# Binder edits at the surface of an archaeal Alba protein

The target is the DNA/RNA-binding protein Alba from Candidatus Bathyarchaeota.

Target sequence: MGVKPIMNYVVACLTLFNSGSETVLIRARGKHINKAVDLVELLRRVFLKDAVVRDVRVGTDTLRRDDGRDAQVSIIEIILTPG

Starting minibinder sequence: GSEKKVLGFTPEEVKRMVEKIEKKKGREEASQVLLQYIVLLLISDEEGAEEMARELLKILRGYEKPPTQTIYLDMSKEEMRRYMRERFEELLNQ

The predicted pose of the binder on its target:
């Protein structure tokens, strides 16, 4: 997967809140976890200054490897409200 | 062309599928899947996705409450296409 510009995710989140969504769940796995934190901080600092991080959940997902074994990958879920 | 698919579907195909899901599963499920598709359109770089998302958002306004939505930061375009195909098929086939 190529890295999407962070602004696409900002636009998606803003569009969801502008359409009346009460919460947005931002989910990322593995190496993408830092992007999730970056996105939330960018949103809160620049675009949605009243936004509240309601919850941060961490966990583990299981992925199938080439050799048929399972691999573990970290997950983050950040629950964001517009304010 | 005028009938271009974005993430595997034309606007008309999505509208028809959402209408069928509404009749079969109710308005909440229809709004949820429509919004899932719109979110993926917005985060994709696929040609036509922004225009299609704006069109479909007009339809979403006809639903009472938008549900909570998940933004996935780890999906490729191919994964987005597969996700939506499987999601629509699941809802239409039970």

None of these binders has been made or assayed, and all structures and effects on binding are computed predictions.

## Candidate 1: P67K + I71V

With P67K + I71V, predicted affinity rises over the starting design. Binder loop residue P67 only grazes target S21, whereas K67 forms backbone hydrogen bonds with target E22 and T23. On the binder's strand, V71 keeps the backbone pairing with target L25 and R27 but gives up isoleucine's packing against Y9, A12, C13, L16 and V24. Binder T68 loses its hydrogen bond to target T23.

Replacing proline frees a backbone NH and plausibly extends the pairing, although neither edit is tested alone. This candidate becomes the baseline.

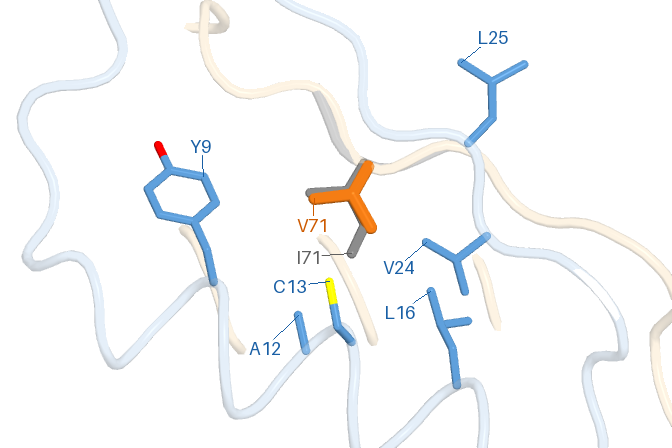
I71V near target Y9, A12, C13 and L16, with the old side chain gray, the new one orange and target residues blue. In every panel, a dashed line is a polar contact in that particular model; the text goes by what most predictions agree on, which may be fewer bonds.

## Candidate 2: Q69M

Q69M is predicted to be beneficial. Both strand residues lie against target L16 and pair with the backbone of T23 and L25, so methionine may simply offer leucine a better nonpolar partner. The preceding binder loop also gains contacts with target S19, S21 and E22. The edit is kept.

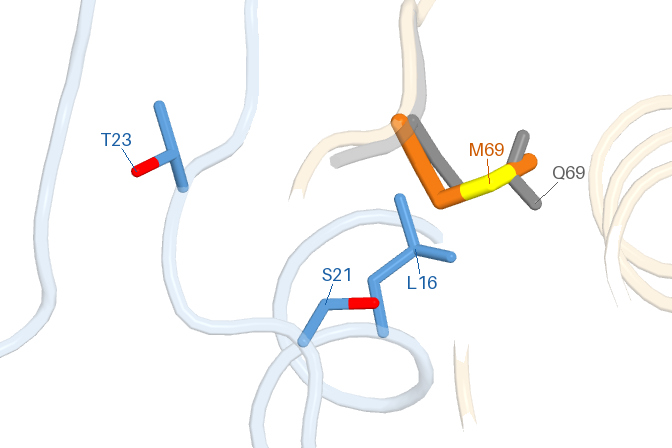
Q69M beside target L16, S21 and T23.

## Candidate 3: D74V

Predicted affinity falls sharply with D74V. In the loop after the binder's strand, D74 makes a salt bridge to target R29, hydrogen-bonds to its backbone and rests against H32. Valine can supply neither polar interaction, a likely cause, though the variant cannot be placed reliably on the target. D74 stays.

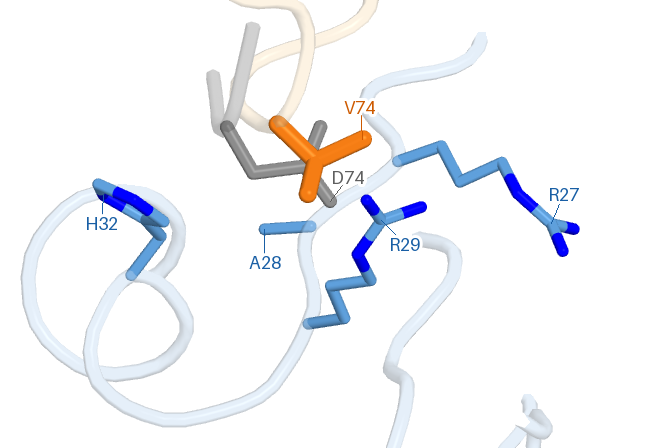
D74V with target R27, A28, R29 and H32.

## Candidate 4: L73A + K77Q

L73A + K77Q raises predicted affinity. Binder loop residue A73 retains backbone hydrogen bonds to target R27 and K35 but sheds leucine's contacts with Y9, I26, K35, A36 and L39. Binder T70 also leaves target L25. In binder helix 4, Q77 hydrogen-bonds to target K4, where K77 brings two positive charges together.

Relief of that repulsion may outweigh the lost packing, but the contributions cannot be separated. Both edits enter the baseline.

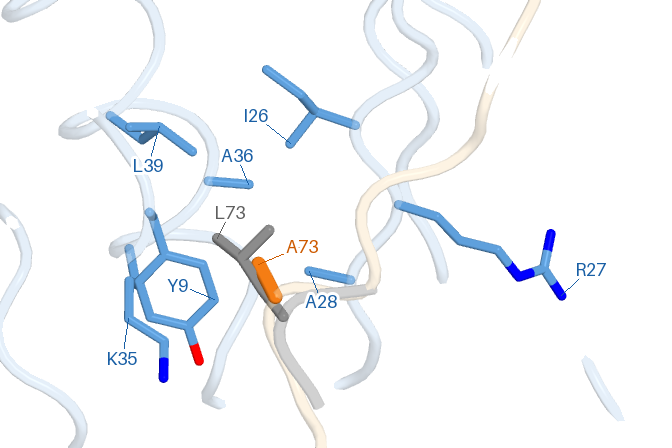
L73A among target Y9, I26, K35, A36 and L39.

## Candidate 5: E28R + L35H

The pair E28R + L35H is predicted to be deleterious. Both sit in binder helix 2, where position 28 has no persistent target contact before or after. L35 rests on target L16, which the more polar histidine hardly reaches. That loosening is a possible cause, and neither edit is kept.

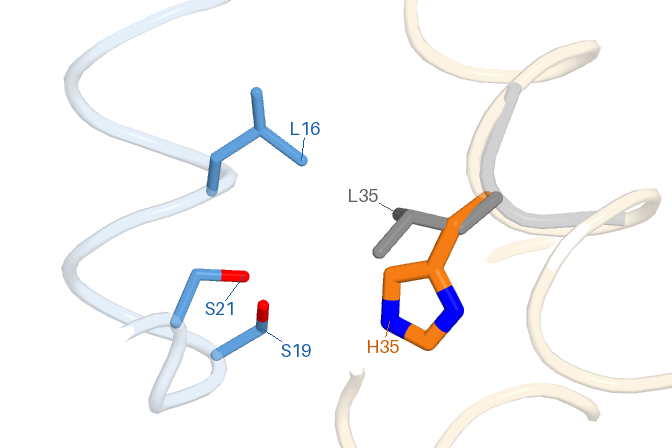
L35H near target L16, S19 and S21.

## Candidate 6: L35H + T68N

L35H + T68N is predicted to be neutral. Here binder H35 stays against target L16 and adds a hydrogen bond to S19, while strand residue N68 largely loses threonine's contact with target T23. Elsewhere, binder K65 gains a salt bridge to target E22 and binder L57 leaves target T15, among other shifts. Gains and losses may cancel, and the baseline stands.

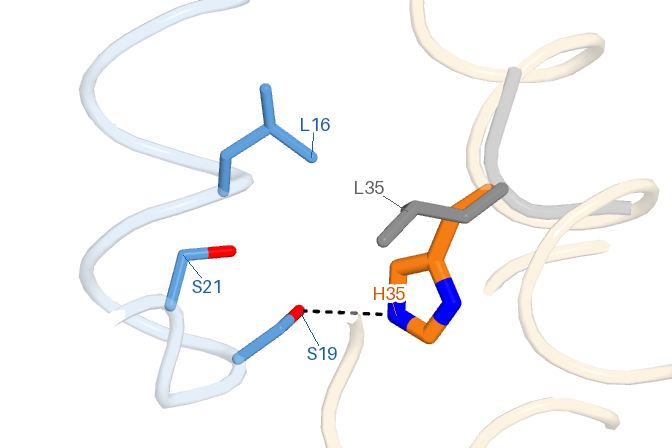
L35H with target L16, S19 and S21.

## Candidate 7: P66Y + M80D

With P66Y + M80D, predicted affinity falls steeply. Binder loop residue P66 has a backbone hydrogen bond to target S21; Y66 instead spreads over S19, G20 and S21 and bonds to the backbone of S19 and E22. In binder helix 4, D80 replaces methionine's packing on target K4 with a salt bridge, while binder D45 loses its own bridge to that lysine.

Binder K65 and K67 lose packing too, but with gains elsewhere the contacts do not explain so large a fall. Both edits are dropped.

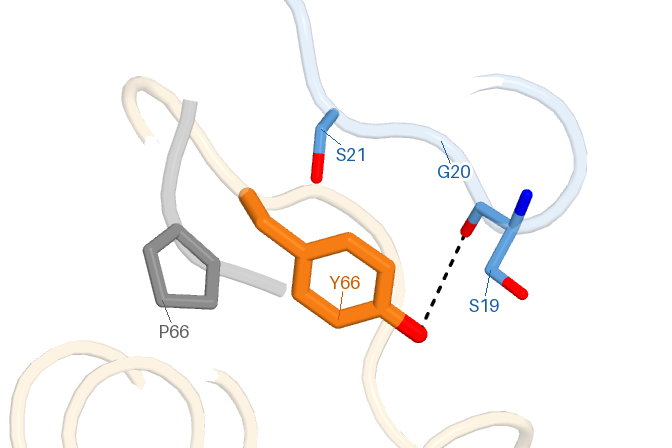
P66Y beside target S19, G20 and S21.

## Candidate 8: L35H

On its own, L35H lowers predicted affinity. Histidine only brushes target L16 and S19, where leucine packs against L16, and binder K67 loses its packing on target E22. The site appears to prefer an aliphatic side chain, which suggests that T68N somehow offsets the cost in candidate 6. L35 is retained.

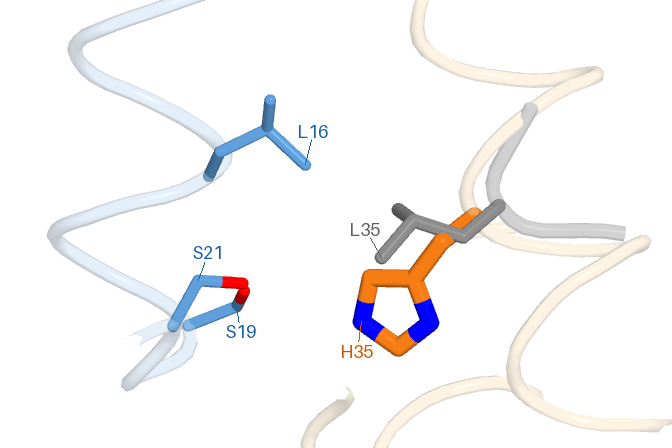
L35H alongside target L16, S19 and S21.

## Candidate 9: L42Q + I43T

L42Q + I43T is predicted to be strongly deleterious. In binder helix 2, Q42 preserves contact with target A12 and T15 and adds a hydrogen bond to T15. T43 still meets target Y9 but loses isoleucine's packing on K4 and A12 and its backbone hydrogen bond to N8. Target K4 also loses its bonds to binder D45 and Q77.

The new hydrogen bond seems poor compensation for making a hydrophobic patch polar. The baseline is unchanged.

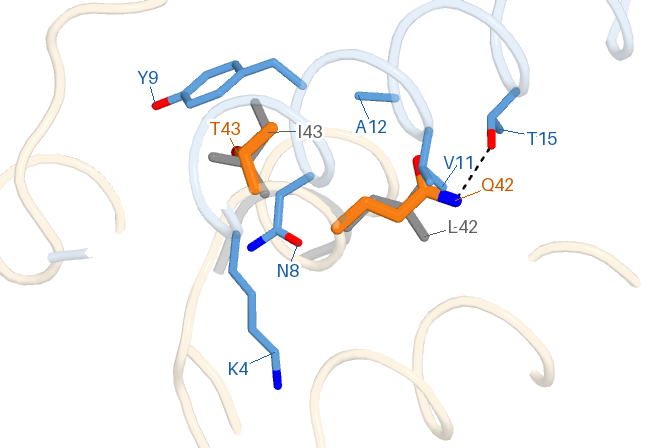
L42Q + I43T facing target K4, N8, Y9, A12 and T15.

## Candidate 10: K67T

Predicted affinity falls with K67T. Either loop residue pairs with the backbone of target E22 and T23 and lies against E22, so the contacts leave the result unexplained. Lysine's positive charge may help near the glutamate, and K67 stays.

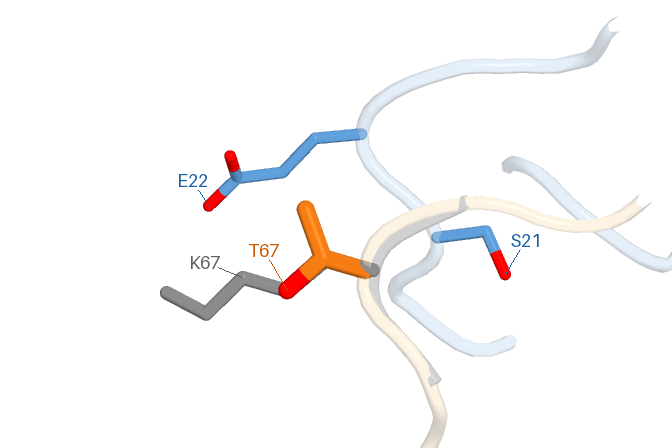
K67T next to target S21 and E22.

## Candidate 11: V39A + Q77R

V39A + Q77R leaves predicted affinity about level. In binder helix 2, alanine reaches target L16 as valine does. Binder R77 trades a hydrogen bond to target K4 for a like-charge encounter, and the salt bridge from binder D45 disappears. These changes look unfavorable, yet the pair shows no clear cost. Neither edit is adopted.

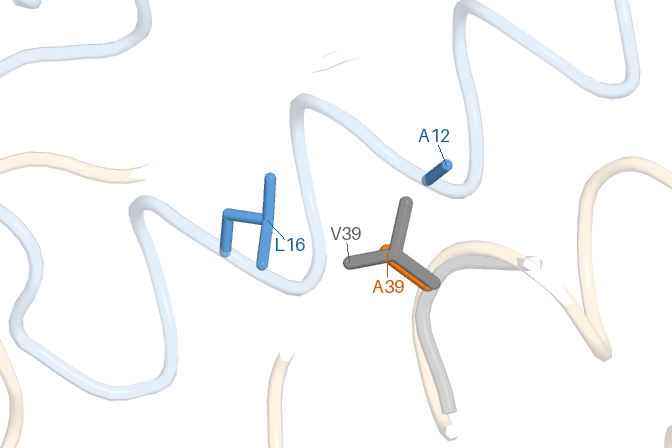
V39A near target A12 and L16.

## Candidate 12: K25R + V39A

The prediction for K25R + V39A is neutral. Position 25, in binder helix 1, keeps its charge and makes no lasting target contact, while binder A39 preserves the contact with target L16. The baseline carries on as it is.

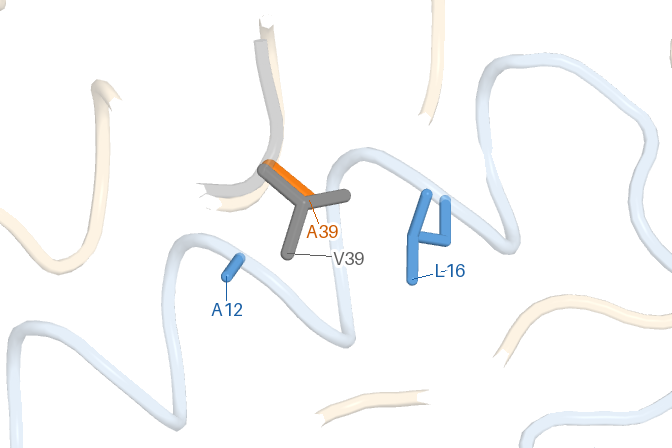
V39A opposite target A12 and L16.

## Candidate 13: L42T + D74E

Predicted affinity falls with L42T + D74E. The packing of binder position 42 shifts from target A12 and T15 to V11 and A12. Binder E74 reproduces aspartate's contacts with target A28, R29 and H32, including the salt bridge. The shorter, more polar threonine is the more visible suspect, but glutamate's extra length could also matter. Both are set aside.

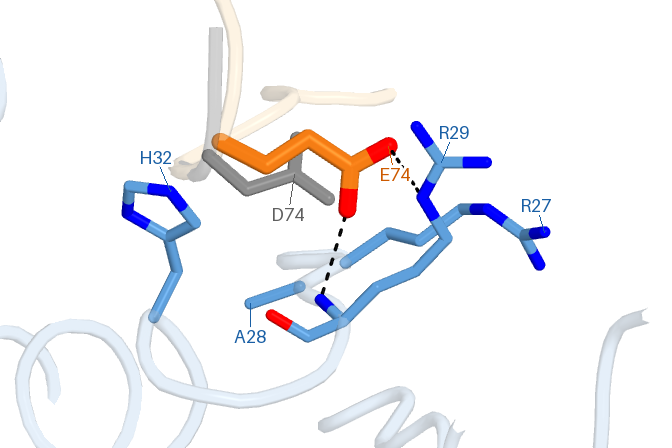
D74E with target R27, A28, R29 and H32.

## Candidate 14: I43Q + M75Q

I43Q + M75Q brings a large fall in predicted affinity. Binder Q43 holds on to target N8 and Y9 but no longer packs against K4 or A12, and binder D74 loses packing on target R29. Binder loop position 75 scarcely meets target Y9 in either form. Loss of isoleucine's nonpolar surface is a plausible cause, as in candidate 9, and the pair is discarded.

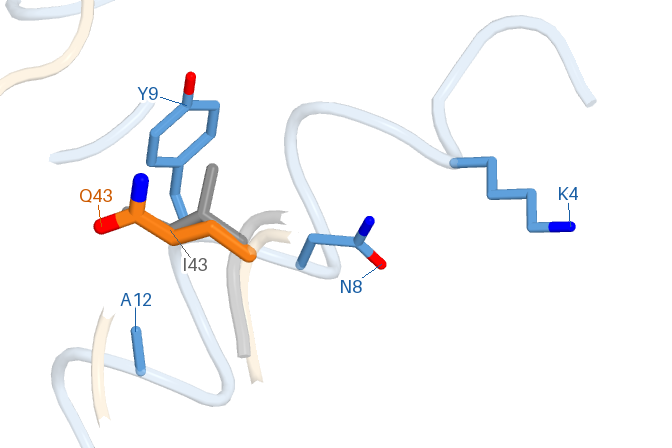
I43Q among target K4, N8, Y9 and A12.

## Candidate 15: Y37F

Y37F is predicted to be neutral. Neither ring at this position in binder helix 2 steadily contacts the target, so the hydroxyl probably contributes little to recognition. The baseline keeps Y37.

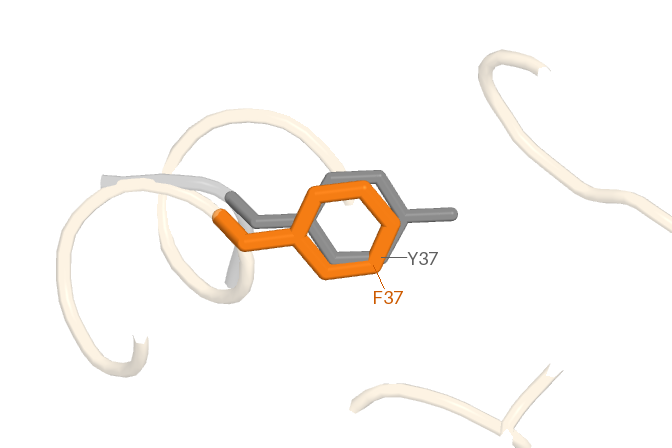
Y37F, with no target residue near enough to draw.

## Candidate 16: V39A

With V39A alone, predicted affinity is essentially unchanged. Alanine maintains valine's contact with target L16, and binder V71 gains one with target C13. In agreement with candidates 11 and 12, valine's extra bulk seems dispensable, but the edit is not carried forward.

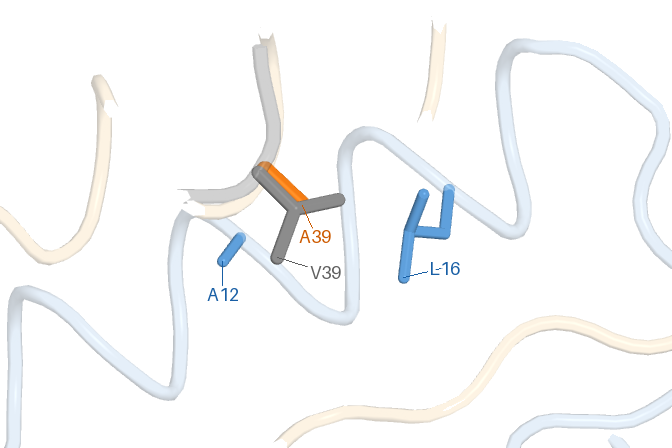
V39A beside target A12 and L16.

## Candidate 17: I43F + D74E

I43F + D74E is predicted to be severely deleterious. In the baseline, binder I43 fits against target K4, Y9 and A12, and binder D74 engages target R29. The variant has no dependable modelled placement, so its contacts are unknown. Since E74 preserves its contacts in candidate 13, an oversized ring at 43 is a reasonable, unproven explanation. Neither edit is kept.

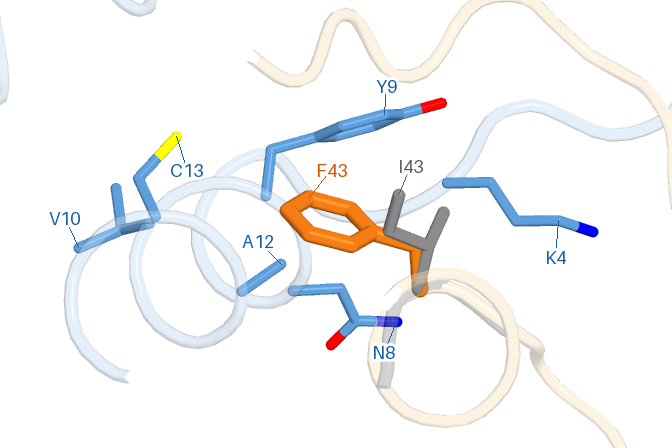
I43F, overlaid on the baseline's pose, near target K4, N8, Y9 and A12.

## What the target asks of a binder

The best design is candidate 4, carrying P67K + Q69M + I71V + L73A + K77Q, with predicted affinity far above that of the start.

Final sequence: GSEKKVLGFTPEEVKRMVEKIEKKKGREEASQVLLQYIVLLLISDEEGAEEMARELLKILRGYEKPKTMTVYADMSQEEMRRYMRERFEELLNQ

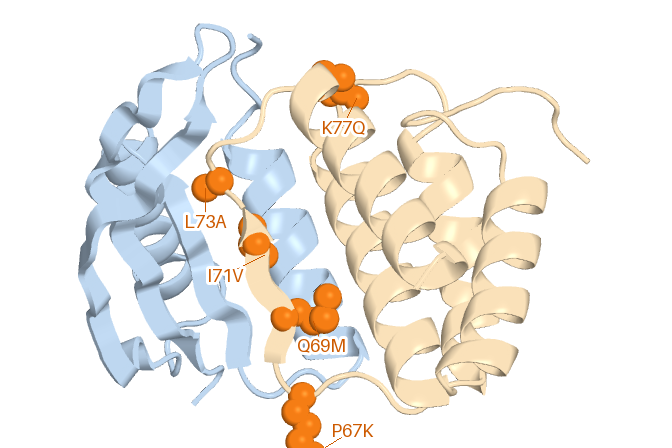
The final complex, with the target pale blue, the binder pale orange and side chains that differ from the start as orange spheres.

The predictions favor a binder backbone that pairs with target E22, T23, L25 and R27 through positions 67, 69, 71 and 73. Lysine is preferred to threonine at 67 and methionine to glutamine at 69, while the smaller valine and alanine are compatible with 71 and 73.

On binder helix 2, they favor aliphatic side chains: L35 against target L16, L42 against target A12 and T15, and I43 against target K4, Y9 and A12. Position 39 accepts valine or alanine. Among polar contacts, they favor binder D74 opposite target R29, and the best design meets target K4 with D45 and an uncharged Q77.

The clearest edits to avoid are D74V, L35H and K67T, each predicted to be deleterious alone. Polar residues at 42 or 43, phenylalanine at 43, and P66Y + M80D also fare poorly, though that evidence comes only from paired edits.